# Design review: a minibinder against a Corynebacterium primase/polymerase protein

Target sequence: MTQTARWARADKKKPITPTGRPASSTDNSTWSRYRDVQQGAGDGYGVMLGGGLGCYDLDHCIDDGVVASWAVEFIGEIPEEIVFMERSVSGTGIHVFVEADETPGYRRGKVERYSRGRFIRVTGVRLEV

Starting binder sequence: MTEDEVFERIERAAEELFRRLRAEGFRDLSEEQRRAFALAKRMAEESGLDRHDPWFLQIWLELKEEMKRQ

Predicted structure:
């Protein structure tokens, strides 16, 4: 049951194995299990998008703990099922993980969306403190 | 809570999720996917685990893999 490997350690935003070797968002033989990334090389960990997992990356939308109104509106209009939400590594952005079919990524202003071939660093930091 | 305790909770939650799915006769993938996701959310809350913890993504990923086997 816990054999699904879509995780990697992170050196800043670069995916690496728990032993510090490079990992690739397009080569699943380099991916690790969730249990195996809770410690190891680097300064954090993240997840590889794809297989039904996508992410909206909202940039510069949290100031002093307050989520900007444009981001609240955007999140409320997201058509996909939201699986998980967190603050980005900087603390000023939001990751909105969604169930999504694989499609090309795009960027529109402060919003990026990816659903394949991308590593997203996961923080687990709540939007409200 | 220690890392071992966190992983034990995750494993128990995953086991219970898959037991319930098998008992429900998991056949219609799109509807089953939606029900399985709702169940995973409920199980996180029932287990006392924070649904804002990244382990929730792992539970959801295991669910997606199990549904592919159906």
């Amino acid at each position: 049951m816990t054999q699904t490997a879509r995780w990697a350690r992170a050196d800043k935003k670069k995916p690496i194995t728990p032993t510090g070797r490079p990992a690739s968002s397009t080569d699943n033989s380099t991916w690790s299990r969730y249990r195996d990334v809770q410690q190891g090389a680097g300064d954090g960990y993240g997840v590889m998008l794809g297989g039904g997992l996508g992410c909206y990356d909202l940039d510069h939308c949290i100031d002093d703990g307050v989520v900007a109104s444009w981001a609240v509106e955007f999140i409320g209009e997201i058509p996909e099922e939201i699986v998980f939400m967190e603050r980005s590594v900087s603390g000023t952005g939001i990751h909105v993980f969604v169930e999504a079919d694989e499609t090309p990524g795009y960027r529109r202003g402060k919003v990026e969306r990816y659903s394949r071939g991308r590593f997203i660093r996961v923080t687990g930091v709540r939007l409200e403190v | 809570m220690t890392e071992d305790e966190v992983f034990e909770r995750i494993e128990r939650a995953a086991e219970e999720l898959f037991r319930r799915l098998r008992a429900e006769g998991f056949r219609d993938l799109s509807e089953e996917q939606r029900r399985a996701f709702a169940l995973a959310k409920r199980m996180a809350e029932e287990s006392g685990l924070d649904r804002h913890d990244p382990w929730f993504l792992q539970i959801w990923l295991e669910l997606k893999e199990e549904m592919k086997r159906q």

The target was a Corynebacterium DNA primase/polymerase bifunctional N-terminal domain-containing protein, or possibly one domain of it. The site centered on a hydrophobic patch of strand residues, Trp7, Leu53, Val83 and Phe84, bordered by Tyr34, Glu99, Arg126 and the target's N-terminal segment. The 70-residue binder met it mainly through helix 3, with help from helix 2 and the loop between them.

All structures and outcomes were computed, not measured, with each effect judged by comparing predicted interfaces. A script made each candidate by changing the incumbent, the best design up to that point.

## 1. E3L and D53I

Binder Glu3, in helix 1, had no stable contact, while Asp53, in helix 3, grazed target Tyr34 and Phe84. In the computational screen, the pair was predicted to weaken binding. No reliable bound arrangement emerged, so the contacts could not explain the loss or assign it to either change.

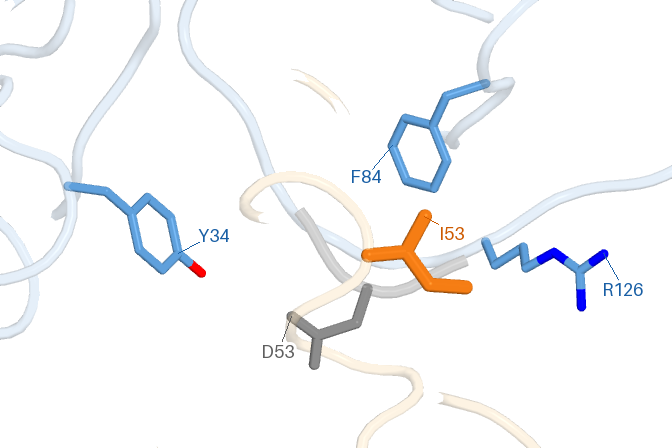
D53I beside target Tyr34, Phe84 and Arg126, with the old side chain gray, the new one orange and target residues blue. Each close-up shows one of several predicted models, with close polar atoms joined by dashes; only those that persist from model to model count as bonds in the text.

## 2. K41R and R51L

Binder Lys41, in helix 2, made no lasting contact, and Arg51, in the loop, only brushed target Phe84. After these changes, the binder was predicted to bind tighter, and the candidate became the incumbent. Arg41 just reached target Val83, while Leu51 stayed at the edge of Phe84. Such marginal contacts did not account for the gain.

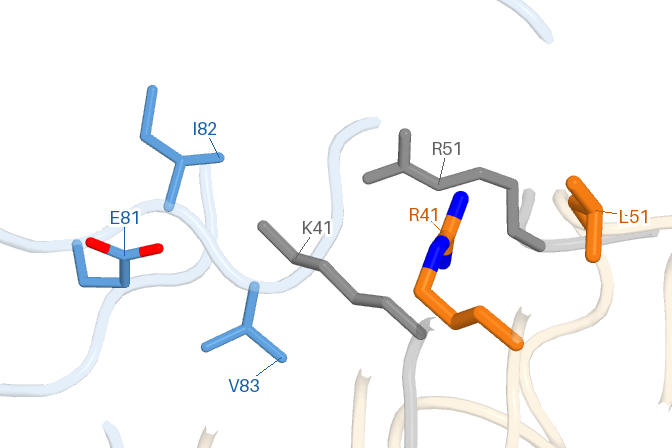
K41R and R51L with target Glu81, Ile82 and Val83.

## 3. Q58E and E62A

In binder helix 3, Gln58 hydrogen-bonded to target Trp7 and lay against Tyr34. Binder Glu62 touched target Met1, Thr2 and Thr4, bonding to both the side chain and backbone of Thr4. The pair was evaluated for its effect on binding, and the computed call was strongly unfavorable.

The binder could not be placed with confidence. Glutamate lacks glutamine's hydrogen-bond donor and alanine has no polar side chain, so either change could have disrupted this polar edge.

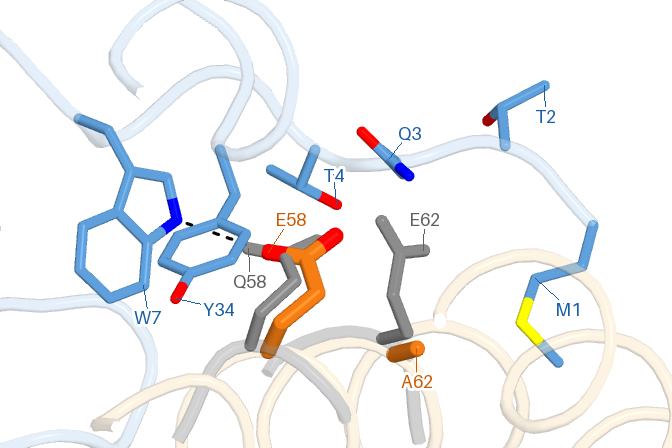
Q58E and E62A with target Met1 through Thr4, Trp7 and Tyr34.

## 4. E11S and P54V

Binder Glu11, in helix 1, rested on target Met1, and Pro54, early in helix 3, fitted against target Phe84, Val122 and Gly124. This variant's predicted binding was much weaker than the incumbent's, with no dependable complex. Proline's compact ring may have suited both the surface and the start of the helix, although P54V was not tested alone.

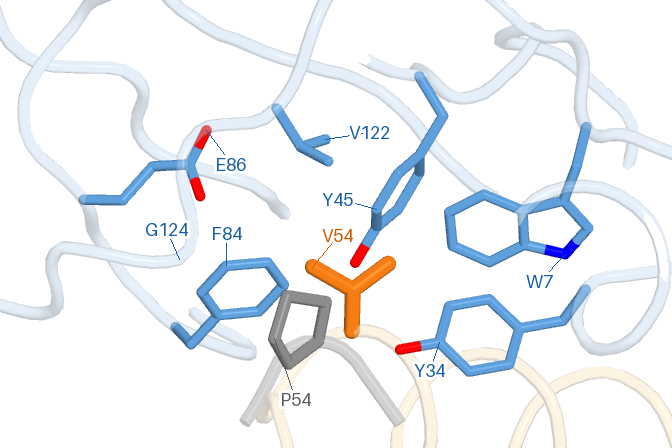
P54V among target residues including Phe84, Val122 and Gly124.

## 5. E11R and H52G

Binder Glu11 contacted target Met1, while His52, in the binder loop, lay against target Arg126 and hydrogen-bonded to it. Introducing both changes brought a decline in predicted binding.

Arg11 still touched Met1, but Gly52 had no stable partner. The binder also lost the salt bridge from Asp50 to target Arg126, the hydrogen bond from Asp53 to target Tyr34 and the packing of Pro54 against target Phe84. A flexible glycine may have loosened the whole stretch.

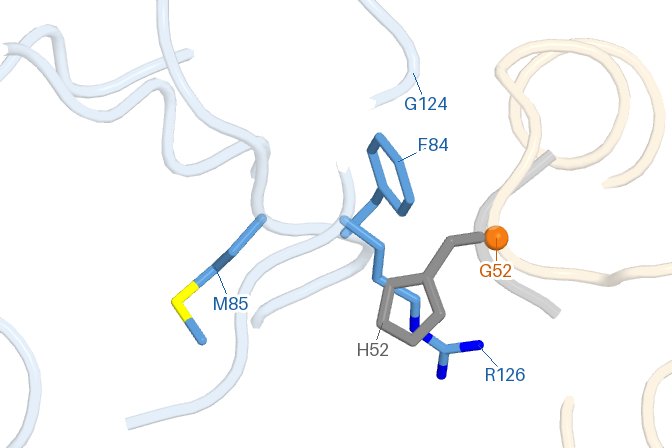
H52G with target Phe84, Met85, Gly124 and Arg126.

## 6. E11R and L63I

Binder Glu11 lay against target Met1, whereas Leu63, in helix 3, had no consistent target contact. For this pair, binding was expected to fall sharply. No trustworthy arrangement remained to inspect. Beta-branched isoleucine suits helices less well than leucine, but the charge reversal at position 11 could also have contributed.

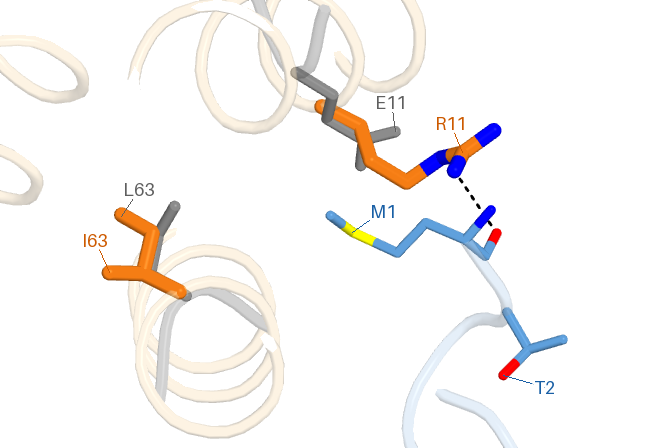
E11R and L63I with target Met1 and Thr2.

## 7. D50I and L57F

Asp50, in the binder loop, formed a salt bridge with target Arg126, and Leu57, in helix 3, sat against target Trp7 and Phe97. The changes were predicted to weaken binding greatly, and the binder's placement became uncertain. Isoleucine could not keep the salt bridge, and phenylalanine may have crowded the hydrophobic patch. The two effects were not separated.

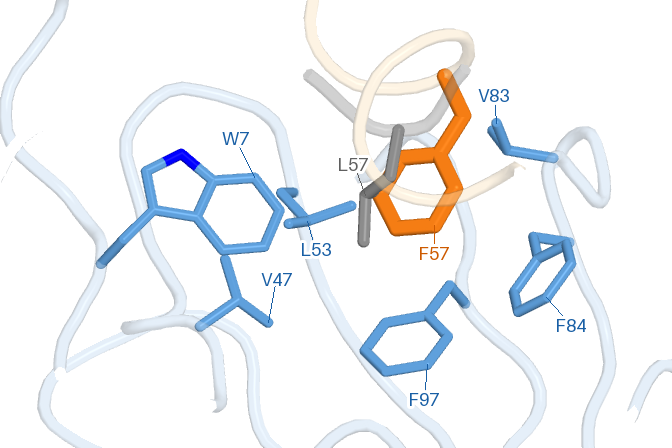
L57F among target residues including Trp7, Leu53, Phe84 and Phe97.

## 8. H52S

Binder His52 supplied both packing and a hydrogen bond to target Arg126. After H52S, the binder was expected to bind far more loosely, and no credible complex formed. Serine was probably too short to replace the contacts that histidine made in this incumbent.

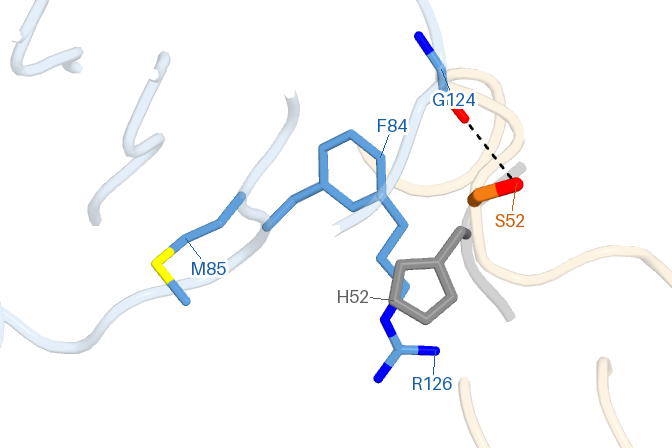
H52S with target Phe84, Met85, Gly124 and Arg126.

## 9. F7L

Binder Phe7, in helix 1, had no persistent contact with the target. When F7L was evaluated, the computed call on binding was unfavorable. Leu7 had no such contact either, leaving the result unexplained at the interface. The larger ring may have supported the binder's own fold.

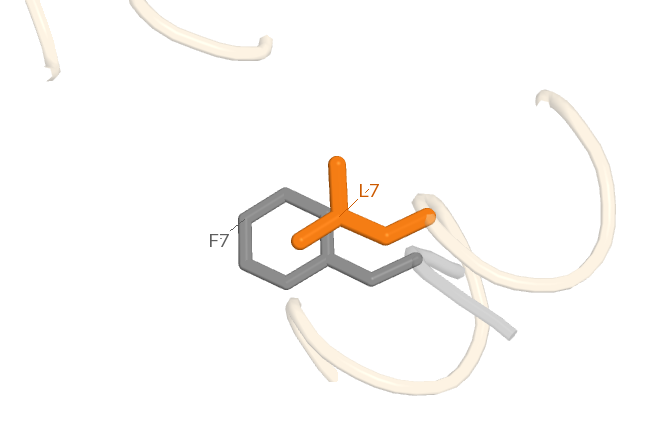
F7L, with no target residue near enough to draw.

## 10. Q58A

Binder Gln58 hydrogen-bonded to target Trp7 and leaned on Tyr34. The Q58A variant's modelled binding was weaker than the incumbent's. Ala58 touched both aromatic residues but lost the hydrogen bond, and binder Asp53 lost its bond to target Tyr34. Nonpolar contact alone apparently did not replace the amide.

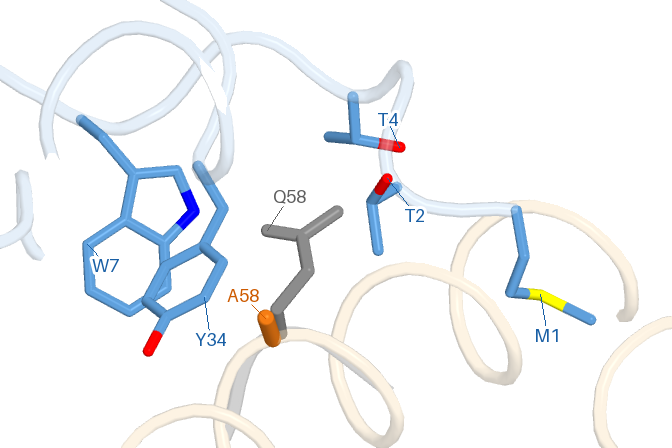
Q58A with target Met1, Thr2, Thr4, Trp7 and Tyr34.

## 11. A14P and E62S

Binder Ala14, in helix 1, skimmed target Met1, while Glu62 lay along the target's N-terminal segment and hydrogen-bonded to its Thr4. Introducing the pair produced a steep decline in predicted binding, with no reliable placement. Proline may have disrupted helix 1, and serine may have fallen short of Thr4.

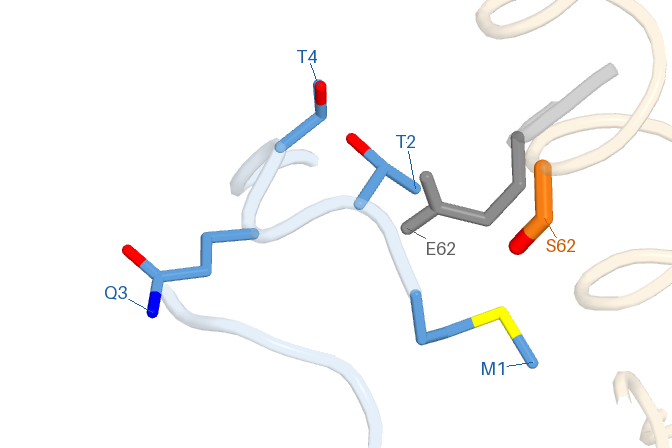
E62S with target Met1, Thr2, Gln3 and Thr4.

## 12. E11Y and E62D

Both binder glutamates faced the target's N-terminus: Glu11 touched Met1, and Glu62 touched Met1, Thr2 and its hydrogen-bond partner Thr4. For these changes, binding was expected to rise, and both were carried forward.

Asp62 kept the bonds to the side chain and backbone of target Thr4 and now lay against target Gln3, as did binder Gln58. Tyr11 had no stable contact in this structure. The shorter carboxylate may have let the N-terminal segment settle more snugly, though neither change could be credited alone.

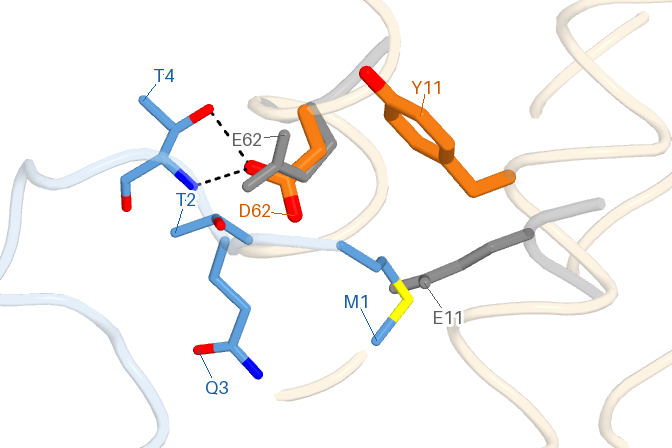
E62D and E11Y with target Met1, Thr2, Gln3 and Thr4.

## 13. H52S

In the new incumbent, binder His52 had no steady partner on the target. In the screen, H52S was predicted to strengthen binding, and this candidate became the incumbent.

Ser52 only grazed target Tyr34, but binder Asp53 gained a salt bridge to target Arg126, and Pro54 reached target Trp7. Binder Arg41 also came near Arg126, a possible repulsion. The same change had been very costly in candidate 8, when histidine still held Arg126. With that role gone, a smaller residue plausibly let its neighbors reseat.

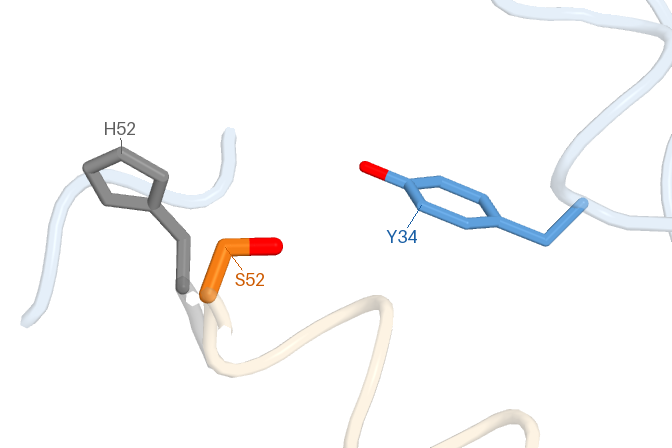
H52S beside target Tyr34.

## 14. Q58A and W60F

Binder Gln58 now touched target Gln3 and Tyr34 and hydrogen-bonded to Trp7 and the backbones of Thr4 and Tyr34. Binder Trp60, also in helix 3, covered target Gly52, Leu53, Val83 and Glu99. The computed call on binding for the pair was strongly unfavorable.

Ala58 touched target Thr2, Trp7 and Tyr34 without hydrogen bonds, and Phe60 reached only Val83 and Glu99. Binder Glu15 lost target Met1, and binder Arg34 lost its salt bridge to target Glu81. Missing bonds and a smaller ring were both plausible causes.

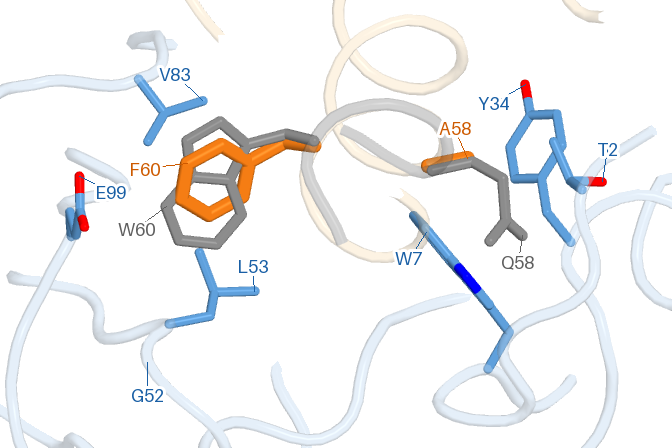
Q58A and W60F with target residues including Trp7, Tyr34, Leu53, Val83 and Glu99.

## 15. Q58A

Here only binder Gln58 was changed, the residue linking target Thr4, Trp7 and Tyr34. This variant's predicted binding was far weaker than the incumbent's.

Ala58 retained only packing against Trp7 and Tyr34. Binder Pro54 left those two residues for target Tyr45, and binder Arg34 switched from target Glu81 to Glu99. The penalty exceeded that in candidate 10, probably because glutamine now had more bonds to lose. Since Q58A alone caused a large drop, candidate 14 did not establish a cost for W60F.

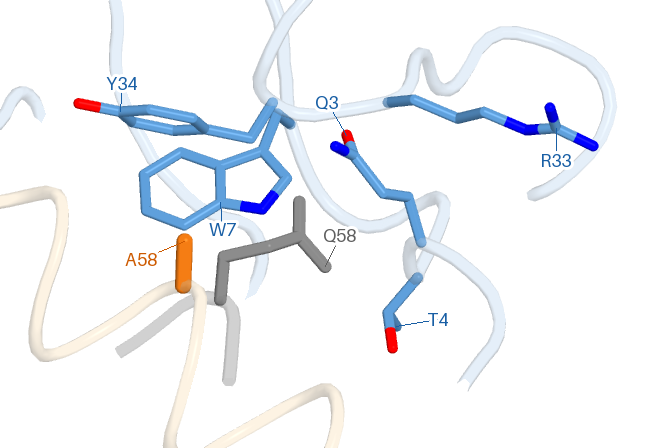
Q58A with target Gln3, Thr4, Trp7, Arg33 and Tyr34.

## 16. D53H and K68R

Binder Asp53 lay against target Phe84 and paired with Arg126, while Lys68, late in helix 3, brushed target Gly51. Introducing the changes gave a large decline in computed binding.

His53 merely skimmed target Tyr34 and Phe84, and Arg68 had no lasting contact. Binder Pro54 lost target Trp7, and Gln58 lost its bond to the target Tyr34 backbone. Removing the negative charge facing Arg126 was the likelier cause, though it was not isolated.

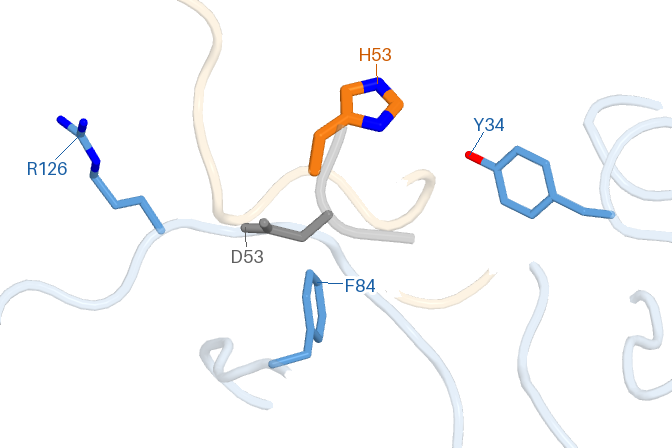
D53H with target Tyr34, Phe84 and Arg126.

## 17. S30R and W55R

Binder Ser30, in helix 2, just reached target Glu99, and Trp55, in helix 3, rested on target Tyr34 and Arg35. For this pair, binding was expected to fall.

Arg30 gained salt bridges to target Glu99 and Asp101, but Arg55 kept only Tyr34. The links from binder Glu15 to target Met1 and from binder Arg34 to target Glu81 disappeared. Replacing an aromatic ring with a positive charge near target Arg35 may have outweighed the new bridges.

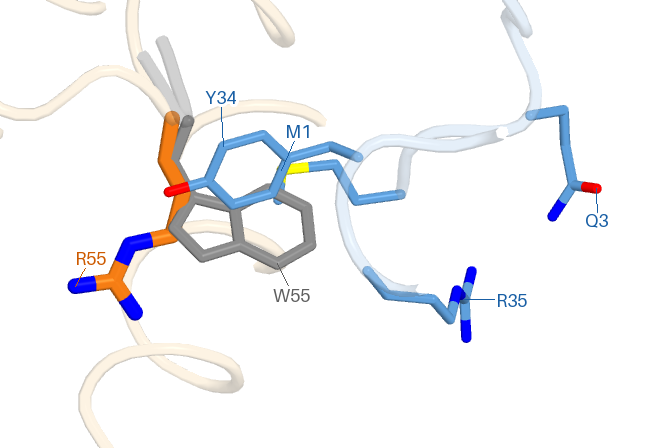
W55R with target Met1, Gln3, Tyr34 and Arg35.

## 18. R34F and F37W

In binder helix 2, Arg34 formed a salt bridge with target Glu81, and Phe37 sat on target Val83. After these changes, the binder was predicted to bind much more loosely.

Phe34 touched target Glu81 and Glu99 without pairing charges, and Trp37 still reached only Val83. Binder Pro54 lost target Trp7, and Gln58 lost its bond to the target Tyr34 backbone. The new rings may therefore have displaced helix 3, adding to the cost of the missing bridge.

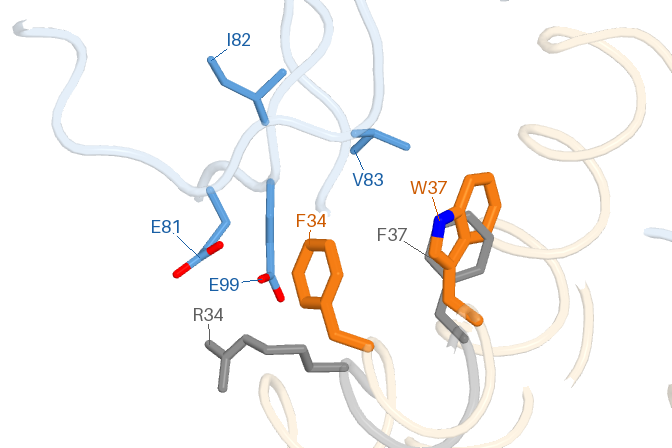
R34F and F37W with target Glu81, Ile82, Val83 and Glu99.

## 19. Y11M and D62N

Binder Tyr11 by now contacted target Met1 and Gln3, while Asp62 touched target Gln3 and hydrogen-bonded to Thr4. The pair was predicted to leave binding about unchanged, so the incumbent stayed.

Met11 touched target Met1. Asn62 preserved the Thr4 bonds and added one to the target Thr2 backbone, while other contacts were both gained and lost. This suggested that hydrogen bonding mattered more than charge at position 62.

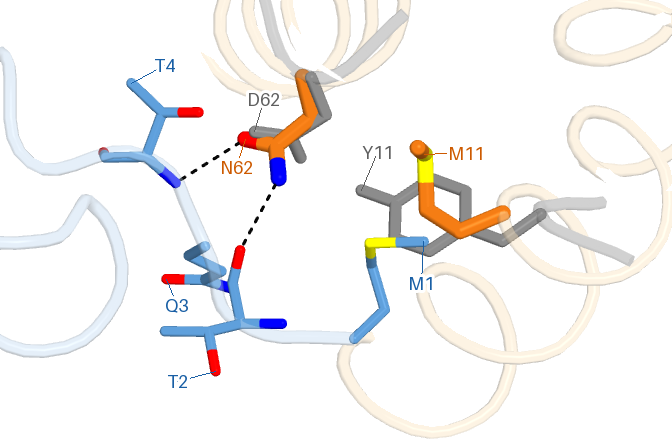
D62N and Y11M with target Met1, Thr2, Gln3 and Thr4.

## The final design

Candidate 13 was the best overall. It carried E11Y, K41R, R51L, H52S and E62D, had a confidently modelled interface and was predicted to bind far better than the starting design.

Final binder sequence: MTEDEVFERIYRAAEELFRRLRAEGFRDLSEEQRRAFALARRMAEESGLDLSDPWFLQIWLDLKEEMKRQ

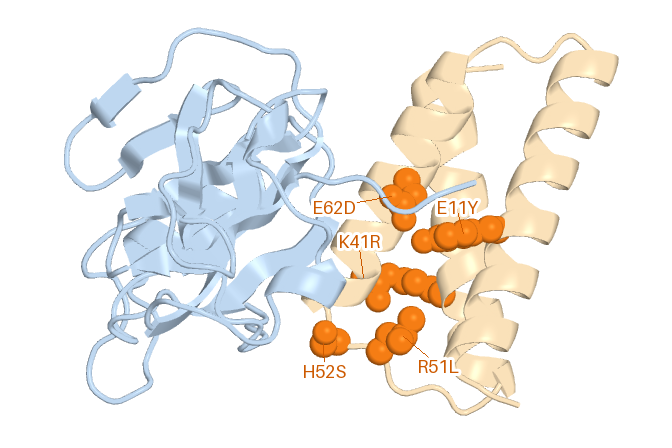
The whole final complex, with the target pale blue, the binder pale orange and side chains that differ from the start as orange spheres.

## What this target wants from a binder

The predictions favored a helix with a hydrophobic face, made of binder Pro54, Leu57, Trp60 and Leu61, over target Trp7, Leu53, Val83 and Phe84. Aromatic side chains flanked it, with binder Phe37 on target Val83 and binder Trp55 on target Tyr34 and Arg35. None of these was changed alone, so their individual requirements remained inferences.

The clearest preference was for glutamine at binder position 58, hydrogen-bonding to target Trp7 and nearby backbone. Position 62 favored a side chain able to bond to target Thr4, with aspartate and asparagine both accommodated. Complementary charges lined the rim: binder Asp53 with target Arg126, binder Arg34 with target Glu81, binder Lys64 with target Glu99 and binder Asp4 with target Arg35.

The predictions disfavored alanine at binder position 58 and leucine at position 7. Paired changes also argued against proline within helix 1, larger rings at 37 or 57, arginine at 55 and the removal of rim salt bridges. Serine at 52 was favored only once histidine no longer engaged target Arg126, so a residue's current contacts deserve a check before it is replaced.